The target is a DUF4296 domain-containing protein from a Bacteroidales bacterium.

Target sequence: MEKYFLIEIINFVVHKGNKKHPMRKFISTLAIFAAMIQYAPAIAQSQEIDPIDLASKMVDQLIKDYDIDVAQAFKVDTMLQNSYTAYYAELDKLTKSGAVTSQSYQYLSDKWGDYIDKAFEKIFTTEQWNKYMKGDNGKSKKKRDKRLAELQDAINK

Starting binder: SEFERLFEAMPGPFNTPEQRLFADAVAGFRVIKRLRARGASDEEIAAVYEQLNRLSEPYSPEEVERIFREAEKLA

Predicted starting complex, target first:
């Protein structure tokens, strides 16, 4: 596995969406989370992803796309360092447990995606949050919320 | 089931006080880097250092020195 594989995917997606298109592409935060989900098993086996560097890249993207200020950047960076570190530690444990399924990977990604979006909602202004929810991030959150609600209902039976 | 155990073991936002200070320090040093890159004043940069010092107050000087030294390397 190539070193910093997820970081290169993020850079590719960000640069692809940065063309001079009349209707501006917003393939940023959602594409990054989608890439994490799609490549999570390979990334866990490589052990080369640096969650702390990934947090920095995400903060840079949020400054660019949502004009977050210095205080917001500080809070998001701290939150993502912790969230990404915990996520990859759990992903590594899941992979090594031998009980890996697509559903268990999906749940792990949904759990941490939910946590991160809740943190963004607290940190962003209402205007920034509405912009974040307007595009693909909002669609992804809606689908994830449905998956998590269905799982909770199954547990509560 | 294993699925229910994973669900119940969902971690909180922070693992330990030391990990929190480390993450805050990395974030703070990155803010300083960004401010320097765009030509921010010494006063703006000092304000971030003052915030970091305030966050470090509950910790021993030895912990702060170790944590901040490691955080600066990664920023």
């Amino acid at each position: 596995m190539e070193k910093y594989f997820l970081i290169e995917i993020i850079n590719f997606v960000v640069h692809k969406g940065n063309k001079k298109h009349p209707m501006r592409k917003f393939i940023s935060t959602l594409a990054i989370f989608a890439a994490m989900i799609q490549y999570a098993p390979a990334i866990a086996q490589s052990q080369e992803i640096d969650p702390i560097d990934l947090a920095s890249k995400m903060v840079d993207q949020l400054i660019k796309d949502y004009d977050i200020d210095v205080a917001q950047a500080f809070k998001v960076d701290t939150m993502l360092q912790n969230s990404y570190t915990a996520y990859y530690a759990e992903l590594d444990k899941l992979t090594k447990s031998g009980a890996v399924t697509s559903q268990s990977y999906q749940y792990l990604s949904d759990k941490w995606g939910d946590y991160i979006d809740k943190a963004f909602e607290k940190i962003f202004t209402t205007e920034q949050w509405n912009k974040y929810m307007k595009g693909d991030n909002g669609k992804s959150k809606k689908k994830r919320d449905k998956r998590l609600a269905e799982l909770q209902d199954a547990i509560n039976k | 089931s294993e699925f229910e155990r994973l669900f119940e073991a969902m971690p909180g936002p922070f693992n330990t006080p030391e990990q929190r200070l480390f993450a805050d320090a990395v974030a703070g040093f990155r803010v300083i880097k960004r401010l320097r890159a765009r030509g921010a004043s010494d006063e703006e940069i000092a304000a971030v250092y003052e915030q970091l010092n305030r966050l470090s107050e509950p910790y021993s000087p030895e912990e702060v020195e170790r944590i901040f030294r490691e955080a600066e390397k990664l920023a």

Every structure and binding outcome that follows is a computed prediction, with no measurement behind it.

We begin with Ala27Ile and Arg30Pro, in the binder's second helix. Ala27 rests on target Phe74 and Asp77, while Arg30 touches target Ser56, hydrogen-bonds to the Ile52 backbone and forms a salt bridge with Asp77. Judged against the starting design, the predicted hold is far looser. No reliable pose emerges. Proline removes the charge and probably disrupts the helix, though isoleucine may contribute.

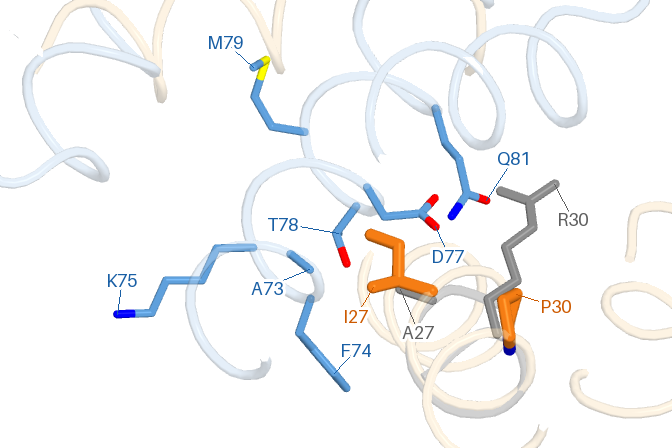
Ala27Ile and Arg30Pro on the earlier pose near target Phe74 and Asp77, with old side chains gray, new ones orange and target residues blue. In every panel, a dashed line is a polar contact in that particular model; only those that persist from model to model count as bonds in the text.

Next, Val26Pro changes a residue in that helix lying against target Gln81. Set against the start, modelled binding proves far inferior. The binder finds no convincing position, probably because proline cannot donate the backbone hydrogen bond a helix needs.

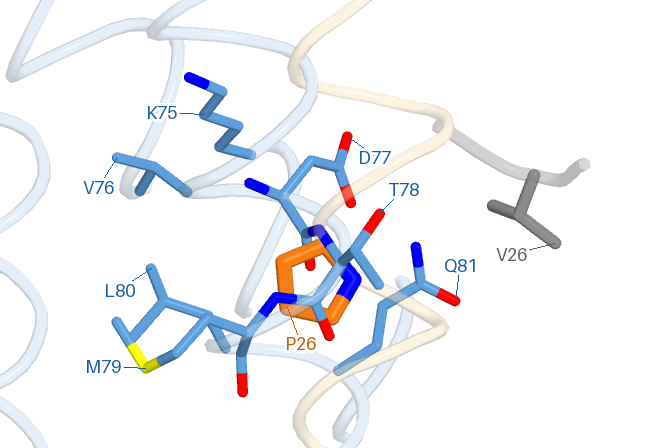
Val26Pro on the earlier pose, near target Asp77 and Gln81.

Glu4Gln neutralizes a first-helix residue with no lasting target contact. This design underperforms the start in predicted binding. Gln4 makes no steady contact either, but the pose shifts and binder Phe14 meets target Thr85. The contacts don't explain the loss.

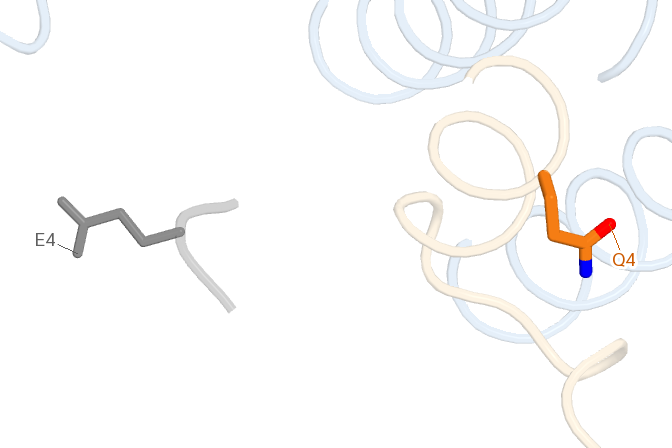
Glu4Gln, with the old binder laid onto the new pose.

Now take Val26Phe with Leu35Phe, both in the second helix, where the old residues touch target Gln81 and Val70 respectively. The predicted hold is much looser than the start's. No dependable pose remains. Either ring might crowd the interface, and this design cannot say which.

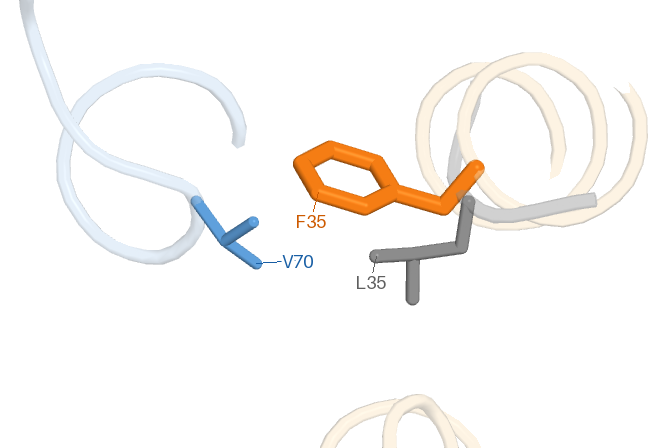
Leu35Phe on the earlier pose, beside target Val70.

Phe3Asp and Met10Arg come together. First-helix Phe3 has no steady target contact, and Met10, in the following loop, grazes target Lys111. Modelled binding is far inferior to the start's. The complex becomes uncertain, perhaps because aspartate unsettles the binder's hydrophobic packing or arginine repels Lys111.

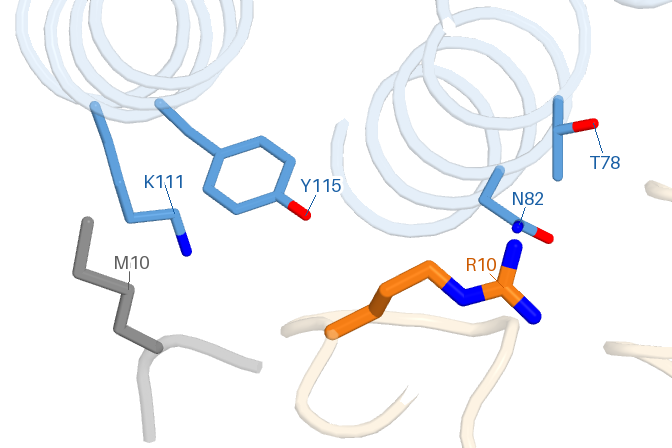
Met10Arg on the earlier pose, near target Asn82, Lys111 and Tyr115.

Then we have Asp24Ala and Gln51Glu. Second-helix Asp24 touches target Phe74 and hydrogen-bonds to Thr78, while third-helix Gln51 has no regular partner. The pair outperforms the start in predicted binding and becomes the best design so far. Ala24 keeps only the Phe74 contact, and Glu51 finds no partner. The pose shifts, bringing binder Met10, Pro11 and Phe14 against target Asn82, Tyr115 and Thr85. Removing a charge beside an aromatic ring may help, but neither edit is tested alone.

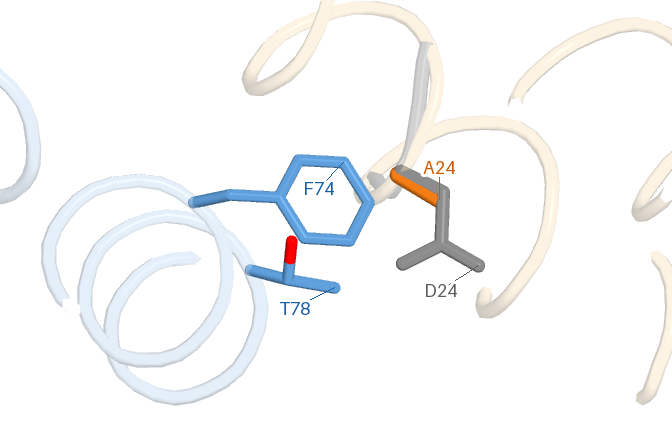
Asp24Ala beside target Phe74 and Thr78.

To that design we add Ala23Asp and Leu55Gln. Second-helix Ala23 sits against target Thr78 and Gln81, its backbone hydrogen-bonding to the latter, and third-helix Leu55 brushes target Phe74. Against the best design so far, the predicted hold is far looser. No credible pose forms. Both edits make nonpolar positions polar, so either could be costly to bury.

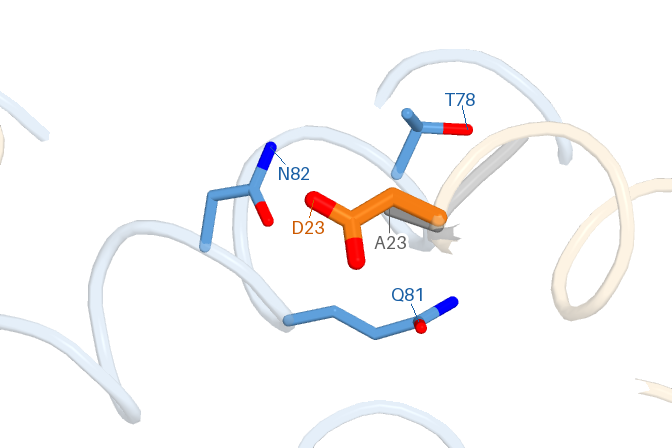
Ala23Asp on the earlier pose, near target Thr78, Gln81 and Asn82.

Ala23Thr modestly enlarges that same residue beside target Thr78 and Gln81. Its modelled binding is indistinguishable from the best design so far, which we keep. Threonine preserves the local contacts and hydrogen bond, though the pose shifts and binder Phe3 leaves target Lys75. A small side chain apparently fits.

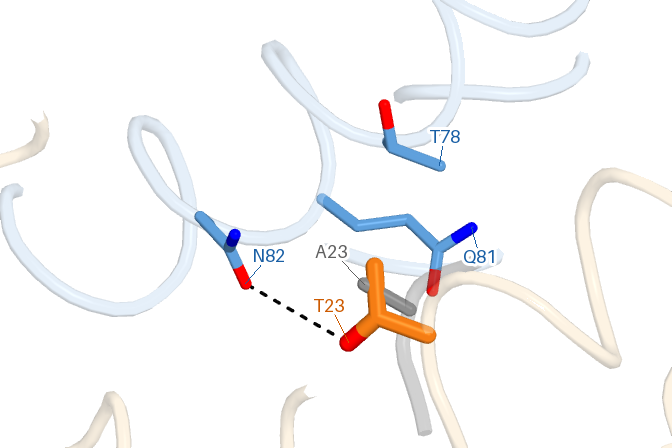
Ala23Thr beside target Thr78, Gln81 and Asn82.

Arg30Tyr replaces the arginine that links target Ile52, Ser56 and Asp77. In predicted binding, it falls far below the best design so far. The binder has no trustworthy placement. Tyrosine suits a helix better than proline does, so the likely problem both share is losing arginine's charge and reach.

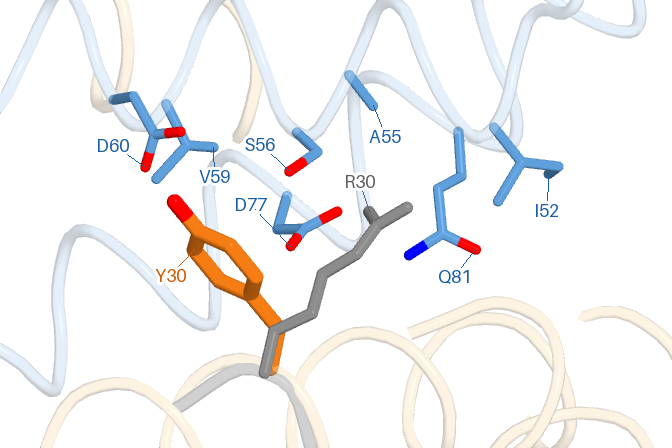
Arg30Tyr on the earlier pose, near target Ile52, Ser56 and Asp77.

Gly28Ala and Leu52Met alter second- and third-helix residues that each skim target Phe74. The predicted hold is neither firmer nor looser, so the best design so far stands. Ala28 now rests on the ring while Met52 loses touch, and the two effects may cancel.

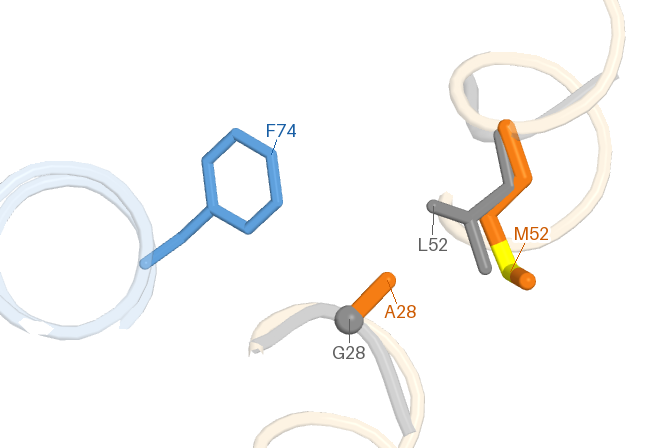
Gly28Ala and Leu52Met around target Phe74.

Phe14Ala trims a loop residue that covers target Thr85, Ala86 and Ala89. Set against the best design so far, modelled binding is far inferior. Alanine makes no lasting contact, the pose shifts, and binder Phe3 and Ala23 leave target Lys75 and Thr78. Some hydrophobic bulk here may support the loop.

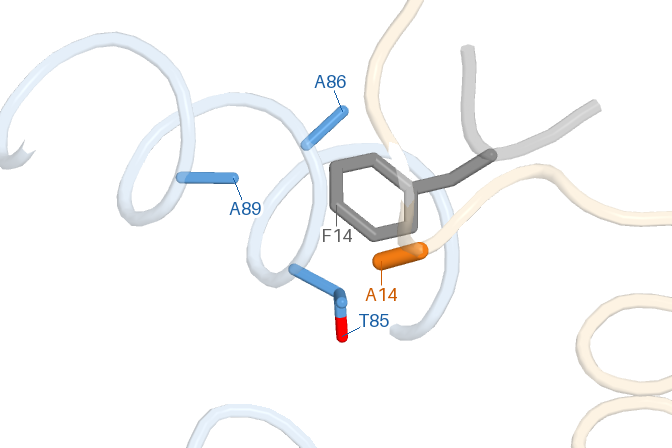
Phe14Ala near target Thr85, Ala86 and Ala89.

With Ala23Leu, we return to the position against target Thr78 and Gln81. This design greatly underperforms the best design so far in predicted binding. It yields no reliable pose. Since threonine is tolerated, leucine is probably too large where the backbone approaches so closely.

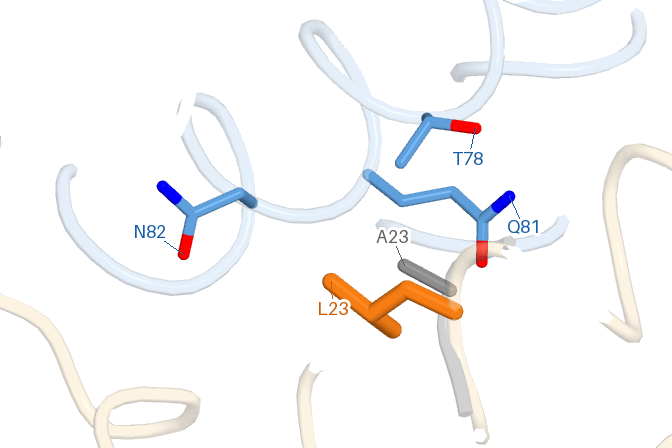
Ala23Leu near target Thr78, Gln81 and Asn82.

Val31His changes a second-helix residue nestled against target Val70 and Phe74. Its predicted hold is much looser than that of the best design so far. The pose cannot be pinned down, and a bulky polar ring plausibly fits this hydrophobic spot poorly.

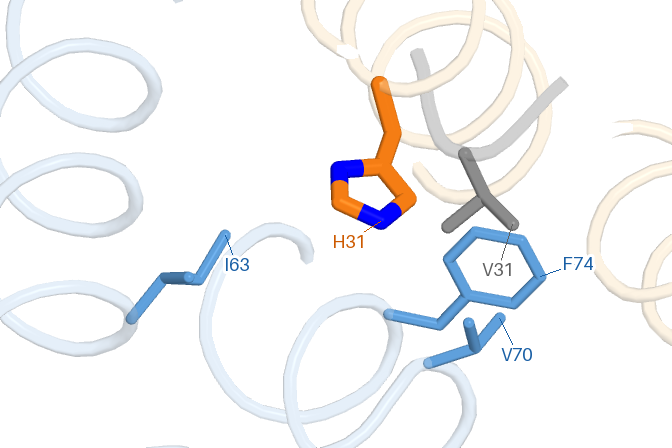
Val31His near target Ile63, Val70 and Phe74.

Val31Met offers target Val70 and Phe74 a longer, flexible chain in place of that valine. Modelled binding is inferior to the best design so far. Methionine keeps Val70 but loses Phe74, which binder Glu51 and Leu52 now touch. Being hydrophobic seems insufficient when space is limited.

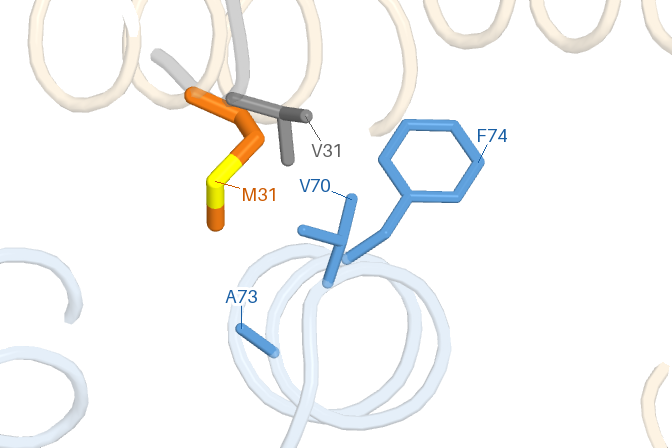
Val31Met near target Val70, Ala73 and Phe74.

Val31Ile adds just one carbon to the valine between target Val70 and Phe74. Predicted binding trails the best design so far by a wide margin. Isoleucine trades Val70 for Ala73, and binder Phe14 slides from target Ala86 and Ala89 to Gln81 and Asn82. Its rigid branch may be harder to accommodate than flexible methionine.

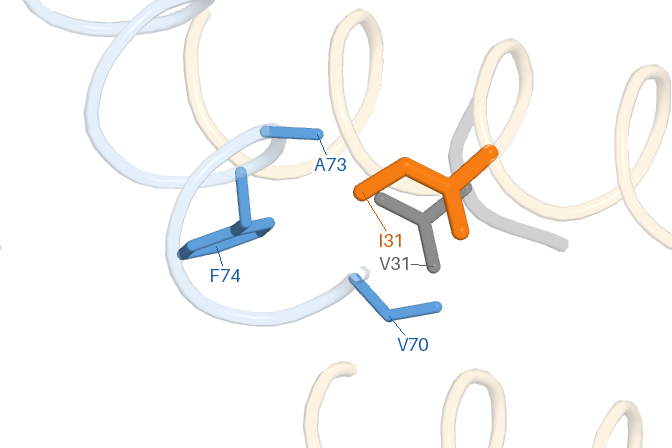
Val31Ile near target Val70, Ala73 and Phe74.

Arg38Ser shortens a residue late in the second helix that only grazes target Val70. Judged against the best design so far, the predicted hold is far looser. Serine makes no steady contact, and binder Pro11 leaves target Tyr115. These changes hardly explain so large a loss, though serine may weaken the helix.

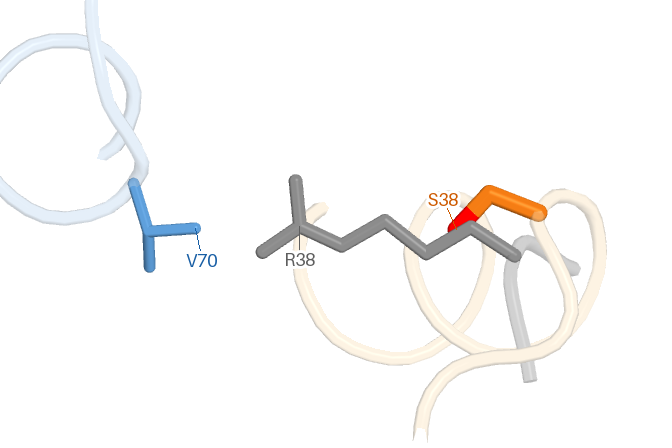
Arg38Ser near target Val70.

Now Leu35Phe comes alone, at a position lightly touching target Val70. Its modelled binding is superior, making it the best design so far. As the pose shifts, the ring contacts target Ile63, Asp69, Val70 and Ala73, apparently filling a largely hydrophobic patch that leucine underused. This casts suspicion on Val26Phe in the earlier pairing, although the surrounding sequence has since changed.

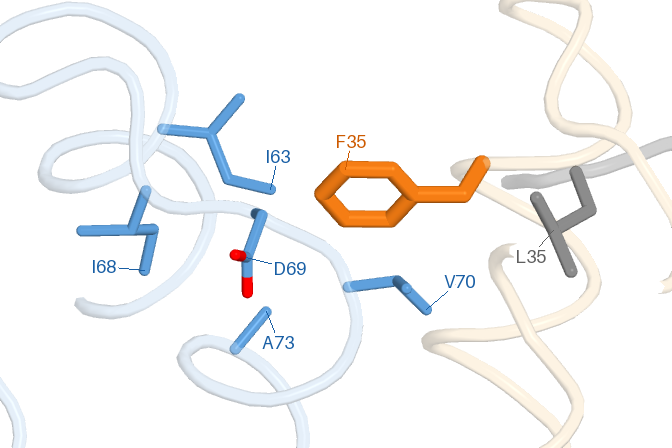
Leu35Phe among target Ile63, Asp69, Val70 and Ala73.

Building on that, Ala27Gly removes a methyl group lying against target Phe74, Asp77 and Thr78. It underperforms the best design so far in predicted binding. The binder adopts a different pose, with glycine just skimming target Asp77 and Gln81. Alanine probably both fills a small space and steadies the helix.

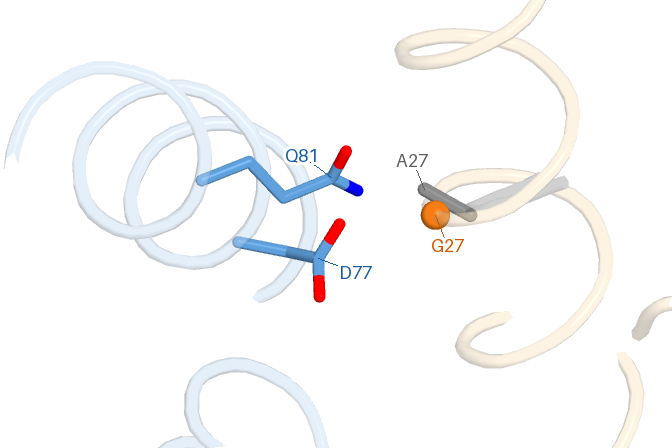
Ala27Gly near target Asp77 and Gln81, with the old binder laid onto the new pose.

Phe14Leu and Val31Ala shrink two residues. Phe14 lies on target Ala86 and Ala89, and Val31 touches target Val70, Ala73, Phe74 and Asp77. The predicted hold is firmer than that of the best design so far, and both edits stay. Leu14 has no steady contact and Ala31 keeps only Phe74. However, the backbone of binder Pro11 now hydrogen-bonds to target Lys111, binder Asn15 hydrogen-bonds to target Asn82, and binder Pro13 reaches target Glu90. Smaller side chains may let the binder settle, with leucine still supporting the loop, but neither edit can be credited alone.

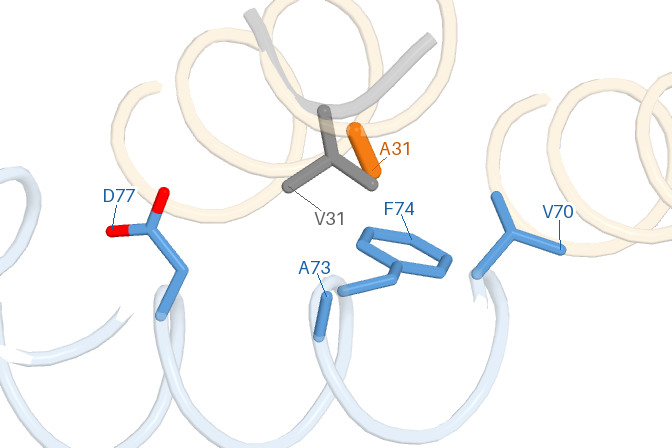
Val31Ala near target Val70, Ala73, Phe74 and Asp77.

This is the best design overall, carrying Phe14Leu, Asp24Ala, Val31Ala, Leu35Phe and Gln51Glu. Its interface is confidently modelled, and its predicted binding is far better than the start's.

Final binder: SEFERLFEAMPGPLNTPEQRLFAAAVAGFRAIKRFRARGASDEEIAAVYEELNRLSEPYSPEEVERIFREAEKLA

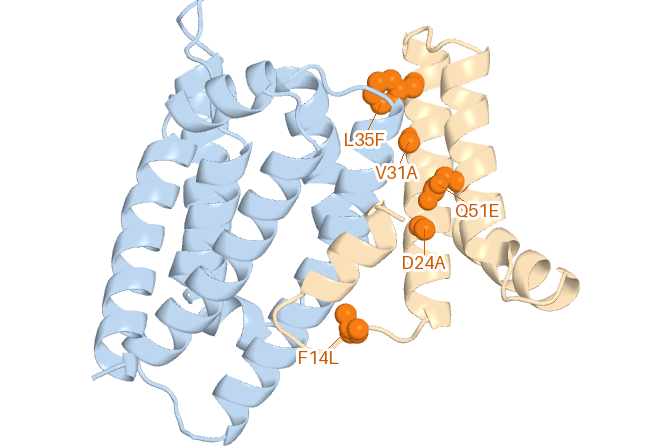
The final complex, with the target pale blue, the binder pale orange and side chains that differ from the start as orange spheres.

So what does this target want? The predictions favor an unbroken second helix with small side chains facing target Phe74, Thr78 and Gln81: alanine or threonine at binder position 23, alanine at 27 and, in the combinations tried, alanine at 24 and 31. Bulk is favored at 35, where phenylalanine covers target Ile63, Val70 and Ala73.

They also favor keeping the binder's arginines. Arg30 pairs with target Asp77, the untested Arg34 with target Asp60 and Asp77, and Arg38 lies against target Ile63. Binder Phe3, Val48 and Leu52 help surround target Phe74, while Met10 and Pro11 meet target Trp112 and Tyr115. Position 14 seems to need a sizeable hydrophobic residue, even without direct contact.

The predictions disfavor proline within the second helix, leucine at 23, glycine at 27, anything larger than valine at 31, and neutralizing Glu4. Here, a side chain's fit appears to matter more than how much of the target it touches.